How can a small helical protein grip a surface where tyrosine rings lie among charged side chains? It has to cover the rings while giving nearby polar groups partners to replace the water they lose. The target posing this problem is the maleylpyruvate isomerase N-terminal domain-containing protein from an Anaerolineae bacterium.

Target sequence: MHASDVLMYGHFTFMRTLDLVPADQRTTSGAVGYWSVKDLVAHLASFELVLVEVLQDVVTPCPTPLRDALKADGQAFNDHQVDELRNGWTYERCLEEYLAAHEQVRGLVSDLPAGLLQRTGAIPWYGAQYDLEDLIAYQYYGHKREHSGQVQTFRDRFR

Starting minibinder, the first working design: MDADERVKKIERTIRRIIREIAEMPRKIIKQKRNGDDPEDSIKDDIKLRIYVQLLADMMEHLRELRKELKKEK

Here is the predicted structure of the unmutated complex.
Amino acid sequence: MHASDVLMYGHFTFMRTLDLVPADQRTTSGAVGYWSVKDLVAHLASFELVLVEVLQDVVTPCPTPLRDALKADGQAFNDHQVDELRNGWTYERCLEEYLAAHEQVRGLVSDLPAGLLQRTGAIPWYGAQYDLEDLIAYQYYGHKREHSGQVQTFRDRFR
Amino acid sequence: MDADERVKKIERTIRRIIREIAEMPRKIIKQKRNGDDPEDSIKDDIKLRIYVQLLADMMEHLRELRKELKKEK
């Protein structure tokens, strides 16, 4: 299984689900706890940017401040990225950030040296037994599918 | 990429995923017999579930592409 396919279907599932949400409901609280659909897009944009750092670092070691903060802070990272840094952002701005970051992820994965996706030990911060394929499958397909289900349940309240 | 090429690409990917899903139970059994780390077996079980979900999404995408192709004709 190539990571590009996994990324594409995680992305497609989320985008199709977003298209079902009426424009006037995209900032309404309640998609997940108090978060709106806009907040979920902001949250997933921050995760795409973490993956950009991870992919760059495994090829050429570089600073990974977002990855480090996620590792250190857990849920507090999510709250900070959404509720503080992107609080005043529009749905459209969050979506633009997400789309740009996702395209960057797709390009970085496409350019990875052969075999790097399957190398355990490349992402020891995630766990010594995991590789980039595992990270992408769990956090960039499974995670997006989970939030897509939450958006769909939220949308169903307006039908 | 034209609609026929998109359909063929997703069909090839679906066939590859089906083979991977079919092979995972045998891989998991072999890992347990060899005394491999139990965490590797658990990891592959979770990944199997994710691949089954992925297959469902890909089959829905293929269904939609085939509908688009009919509309273009």

All structures and outcomes here are computed predictions about the interface, not measurements. Edits always refer to the binder.

Q: Gln53, on the binder's second helix, rests against target Tyr141 and Arg145. What does Q53A do?

A: Predicted binding is essentially unchanged, and the edit is not kept. Alanine retains both contacts and the backbone hydrogen bond to Tyr141, so the glutamine amide appears dispensable.

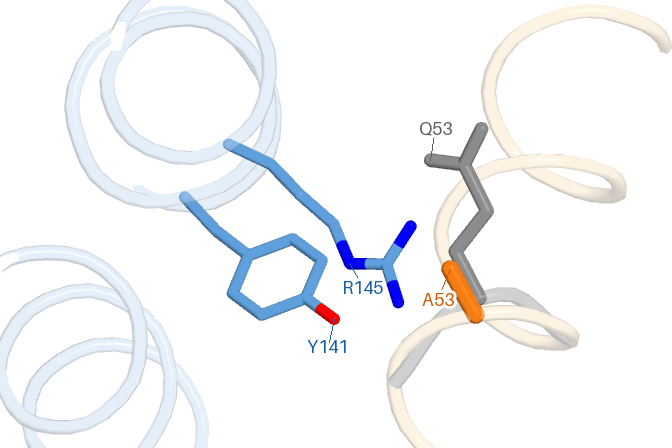
Q53A beside target Tyr141 and Arg145, with the old side chain gray, the new one orange and target residues blue. The close-ups each come from a single predicted structure, whose polar contacts are dashed; the text counts only contacts that most of the models share.

Q: Binder Asp57, a turn beyond Gln53, hydrogen-bonds to target Thr13 and Tyr141 and forms a salt bridge with Arg145. What about Q53F with D57I?

A: The pair is computed to be unfavorable and is dropped. No reliable bound arrangement emerges. Isoleucine cannot replace aspartate's polar bonds, though the bulky phenylalanine could also be responsible.

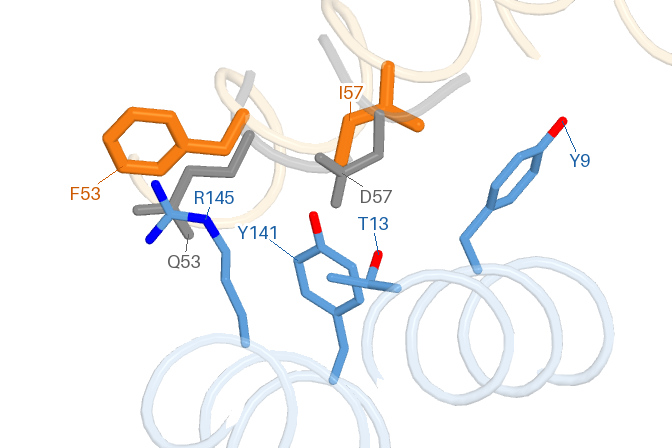
D57I and Q53F near target Thr13, Tyr141 and Arg145.

Q: Binder Lys43 touches target Gln129, Tyr130 and Asp134, binder Tyr51 meets target Met1, and binder Leu65 has no lasting partner. How do K43H, Y51L and L65V fare?

A: They come out level in the prediction, so the working design stays. His43 keeps only the Tyr130 contact, and Leu51 still covers Met1. The contacts do not explain why losing the Asp134 salt bridge is tolerated.

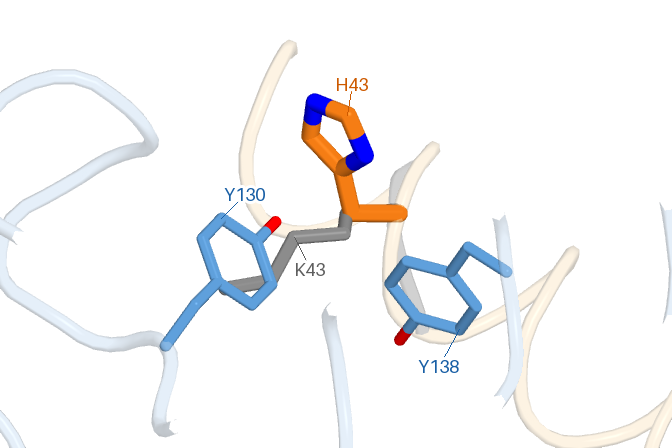
K43H near target Tyr130 and Tyr138, with the old binder overlaid on the new pose.

Q: Binder Lys47 pairs with target Glu133 and Asp134, while binder Ile50 and Leu54 nestle around target Tyr141. What follows from K47R, I50T and L54A?

A: The set is predicted to weaken binding and is discarded. Its placement is uncertain. Arginine preserves the charge, so reduced nonpolar cover over the tyrosines is a plausible cause.

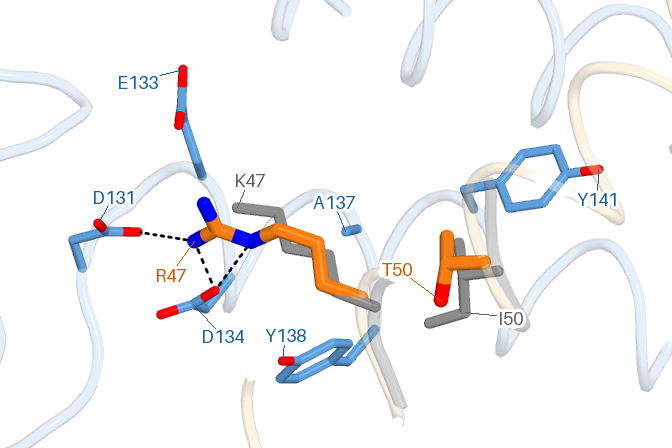
K47R and I50T near target Glu133, Asp134, Tyr138 and Tyr141.

Q: Binder Glu20 and Tyr51 both contact target Met1, and binder Asp57 pairs with target Arg145. What happens with E20I, Y51E and D57W?

A: This variant comes out behind in the prediction and is set aside. Without a dependable structure, one can only suspect the lost polar bonds or the new charge beside methionine.

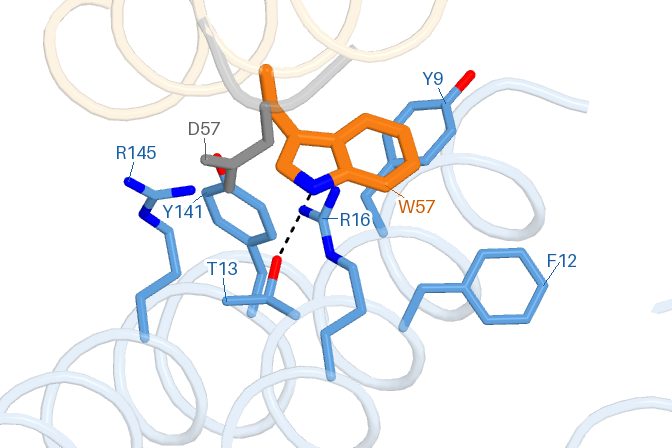
D57W near target Thr13, Tyr141 and Arg145.

Q: Binder Ile50 lies against target Ala137, Tyr138 and Tyr141, a turn from binder Gln53. What do I50F and Q53M do?

A: The modelled interaction holds steady, and neither edit is adopted. Phe50 trades Ala137 for target Gly142, while Met53 keeps glutamine's contacts. There seems to be room for a ring, but no evident reward.

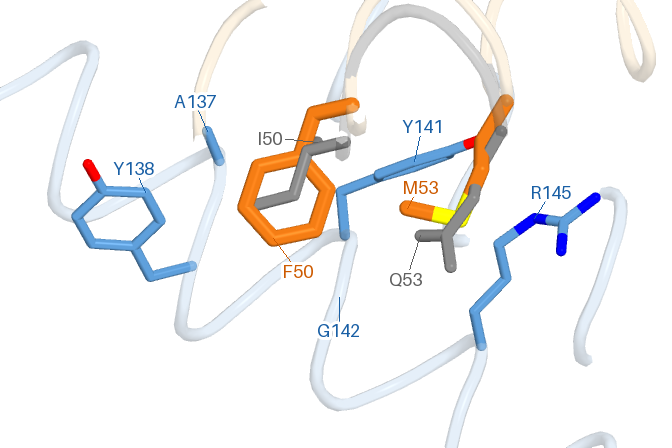
I50F and Q53M near target Tyr138, Tyr141, Gly142 and Arg145.

Q: Glu20, on the binder's first helix, hydrogen-bonds to the backbone of target Met1. What is the effect of E20S?

A: It is computed to be about neutral and is not retained. Serine makes no stable contact, and binder Asp57 loses its bond to target Thr13. Neither bond appears essential in this design.

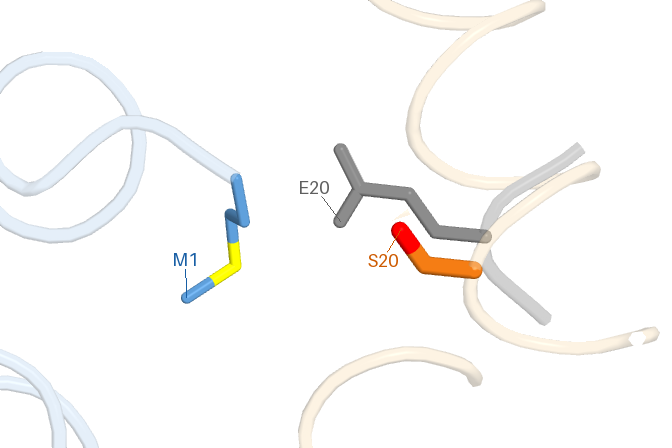
E20S beside target Met1.

Q: Binder Leu54, Asp57 and Met58 face the patch around target Tyr9 and Tyr141. How do L54Y, D57Y and M58Y fare?

A: The modelled interaction gets weaker, leaving the working design unchanged. The binder cannot be placed with confidence. These large rings may crowd the patch, and the charge that paired with target Arg145 is gone.

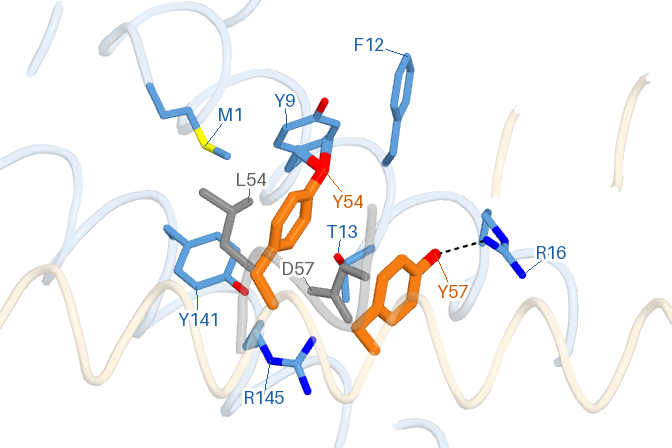
L54Y and D57Y near target Tyr9, Tyr141 and Arg145.

Q: Binder Ile50, Tyr51 and Met58 touch target Tyr138, Met1 and Tyr9, respectively. What about I50F, Y51H and M58Y?

A: The combination is computed to be unfavorable and is rejected, with no trustworthy structure to inspect. I50F was tolerated alongside Q53M, which points tentatively to the other edits. M58Y also appeared in the preceding loss, but neither trial isolates it.

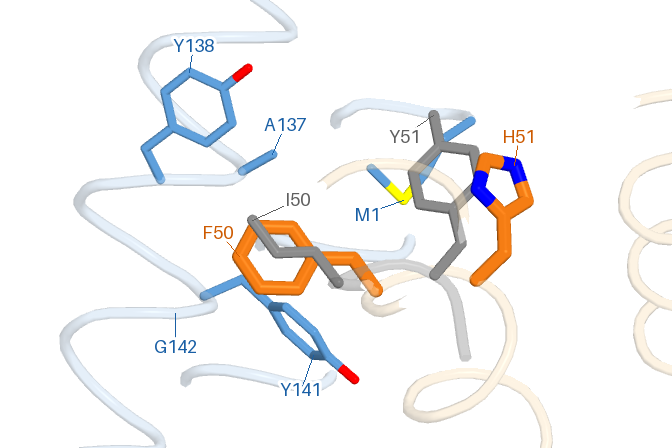
I50F and Y51H near target Met1, Tyr138 and Tyr141.

Q: Binder Thr13 only grazes target Asp5, and binder Ile46 leans on target Tyr138. What do T13H and I46M do?

A: They are predicted to strengthen binding greatly, and this becomes the working design. His13 fits against target Met1, Asp5 and Tyr9, hydrogen-bonding to the latter two, while Met46 stays on Tyr138. Binder Asp37 and Glu39 gain hydrogen bonds to target Gln129 and Tyr130, respectively, though binder His61 loses its bond to Tyr9. Histidine's compact polar ring probably suits this mixed patch, but the edits were only tested together.

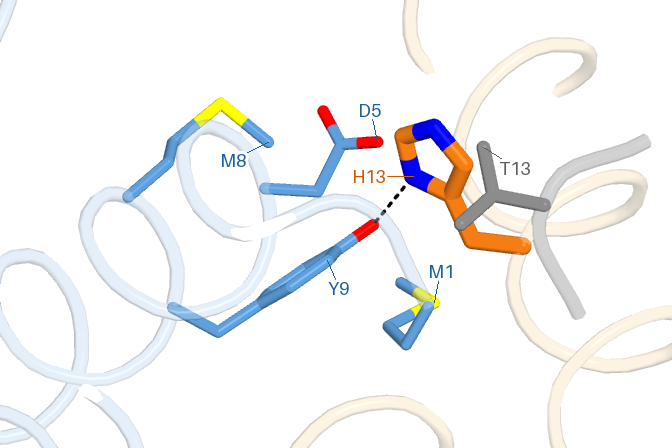
T13H among target Met1, Asp5, Met8 and Tyr9.

Q: Binder His13 links target Asp5 and Tyr9, binder Asp40 brushes target Gln129, and binder Glu64 pairs with target Arg16. What follows from H13Y, D40N and E64M?

A: The variant comes out far behind in the prediction and is dropped. Tyr13 still bonds to Asp5 but loses Tyr9, and Met64 trades the salt bridge for contact with target Phe12. Either loss could matter.

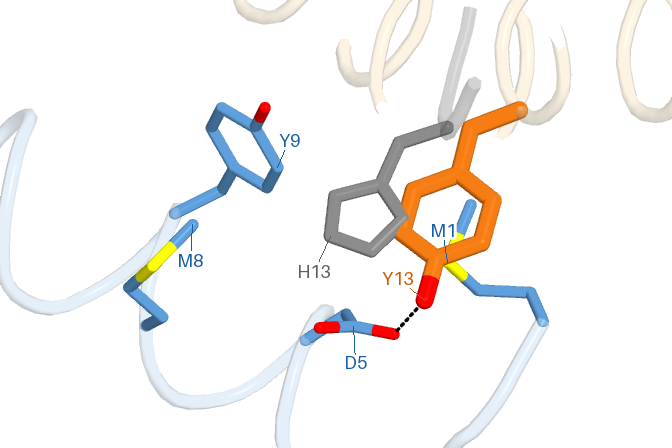
H13Y among target Met1, Asp5, Met8 and Tyr9.

Q: Binder Lys43 bonds to the backbone of target Gln129, lies along Tyr130 and pairs with Asp134. What does K43A do?

A: The modelled interaction gets much weaker, so lysine stays. Alanine still touches Tyr130 but loses Gln129 and Asp134, and the hydrogen bonds from binder Asp37 and Glu39 disappear. Since histidine was tolerated earlier without the salt bridge, side-chain reach may matter as well as charge.

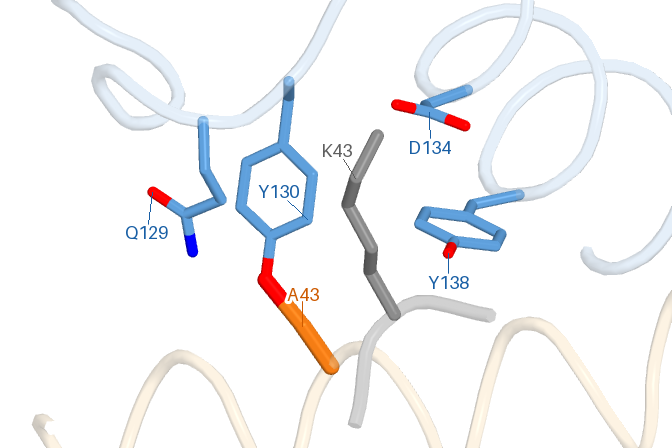
K43A near target Gln129, Tyr130, Asp134 and Tyr138.

Q: Binder His61 now sits against target Tyr9 and Phe12 and hydrogen-bonds to target Thr13. How does H61Y fare?

A: It is computed to be favorable and joins the working design. Tyr61 contacts Phe12, but no new partner explains the gain. Its larger ring may cover that aromatic surface better.

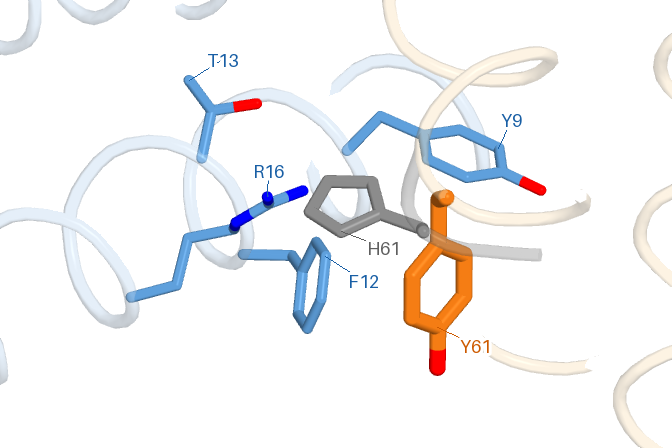
H61Y near target Tyr9, Phe12, Thr13 and Arg16.

Q: Binder Glu20 bonds to target Met1, binder Gln53 touches target Arg145, and binder Glu60 has no persistent contact. What about E20D, Q53A and E60N?

A: Together they come out ahead in the prediction, and all are carried forward. Asp20 and Ala53 keep those contacts, Asn60 remains unengaged, and binder Lys47 gains contact with target Ala137. The cause is unclear, especially as Q53A alone was neutral earlier.

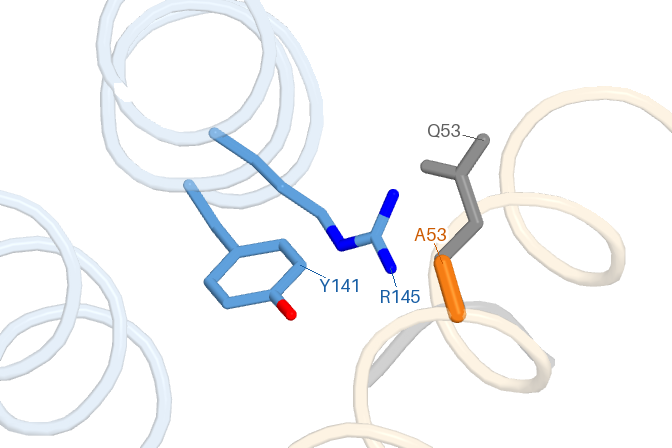
Q53A beside target Tyr141 and Arg145.

Q: Ile10, on the binder's first helix, makes only glancing contact with target Tyr9. What is the effect of I10A?

A: It is predicted to weaken binding sharply and is not kept. Ala10 still skims Tyr9, but binder His13, Ile17 and Asp20 all lose contact with target Met1. Isoleucine's bulk probably helps position this helix.

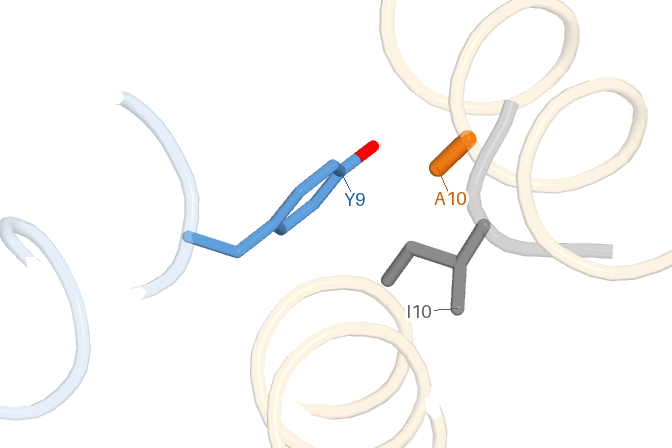
I10A beside target Tyr9.

Q: Binder Ile10 skims target Tyr9, binder Lys43 pairs with target Asp134, and binder Leu65 lacks a regular partner. What happens when I10A, K43H and L65V are combined?

A: The set is computed to be unfavorable and is discarded. His43 hydrogen-bonds to target Asp134 and Tyr138, and binder Lys9 pairs with target Asp5, but first-helix contacts with Met1 again slip. The new bonds may partly offset I10A.

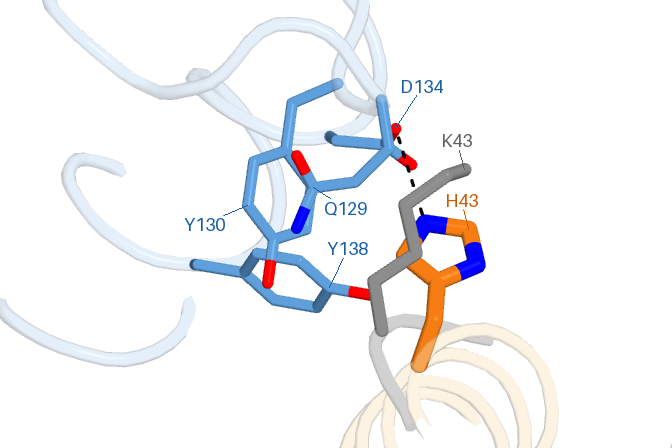
K43H near target Gln129, Tyr130, Asp134 and Tyr138.

Q: Binder Lys9 rests on target Met8, binder Lys47 forms salt bridges with target Glu133 and Asp134, and binder Leu65 remains unengaged. What do K9Q, K47Q and L65V do?

A: The modelled interaction gets weaker, and the working design stands. Gln9 hardly reaches Met8, and Gln47 loses the salt bridges. A neutral amide likely suits the acidic patch less well, though the other edits may contribute.

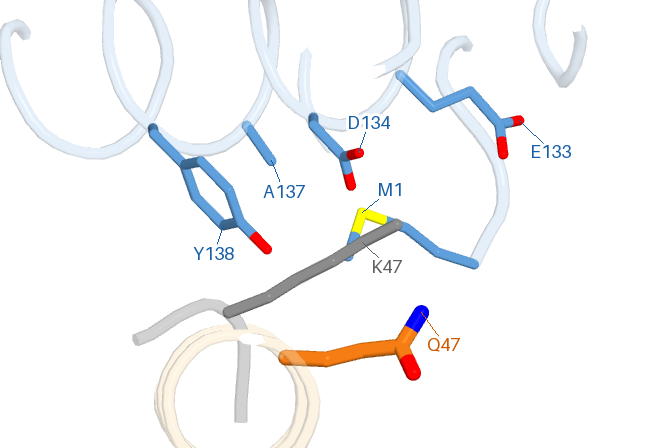
K47Q near target Glu133, Asp134, Ala137 and Tyr138.

The best design carries T13H, E20D, I46M, Q53A, E60N and H61Y, and comes out far ahead of the start in the prediction.

Final sequence: MDADERVKKIERHIRRIIRDIAEMPRKIIKQKRNGDDPEDSIKDDMKLRIYVALLADMMNYLRELRKELKKEK

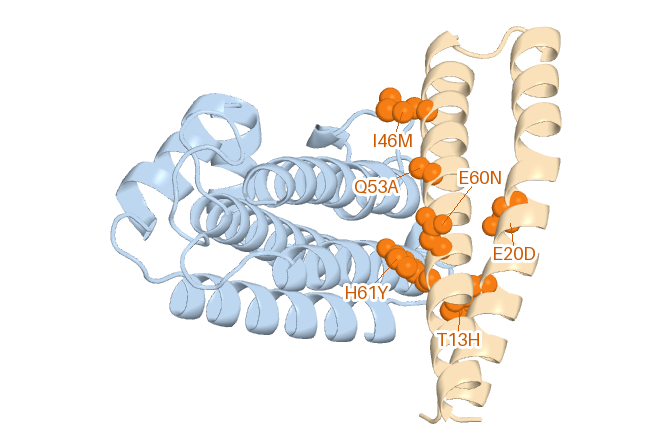
The final complex, with the target pale blue, the binder pale orange and side chains that differ from the start as orange spheres.

The predictions favor a binder that engages this target with both helices. On the first, they favor a compact, hydrogen-bonding histidine at 13, facing target Asp5 and Tyr9, with isoleucine's bulk at 10. On the second, they favor lysines at 43 and 47 toward the acidic patch, nonpolar side chains at 46, 50, 54 and 58 over the tyrosines, and tyrosine at 61 against target Phe12. Acids at 57 and 64 meet target Arg145 and Arg16, while position 53 can be small.

The clearest changes to avoid are alanines at binder positions 10 and 43. With less certainty, because the edits came in groups, the predictions also disfavor removing the charges at 47, 57 and 64, shrinking 50 and 54, or placing large rings at 54, 57 and 58.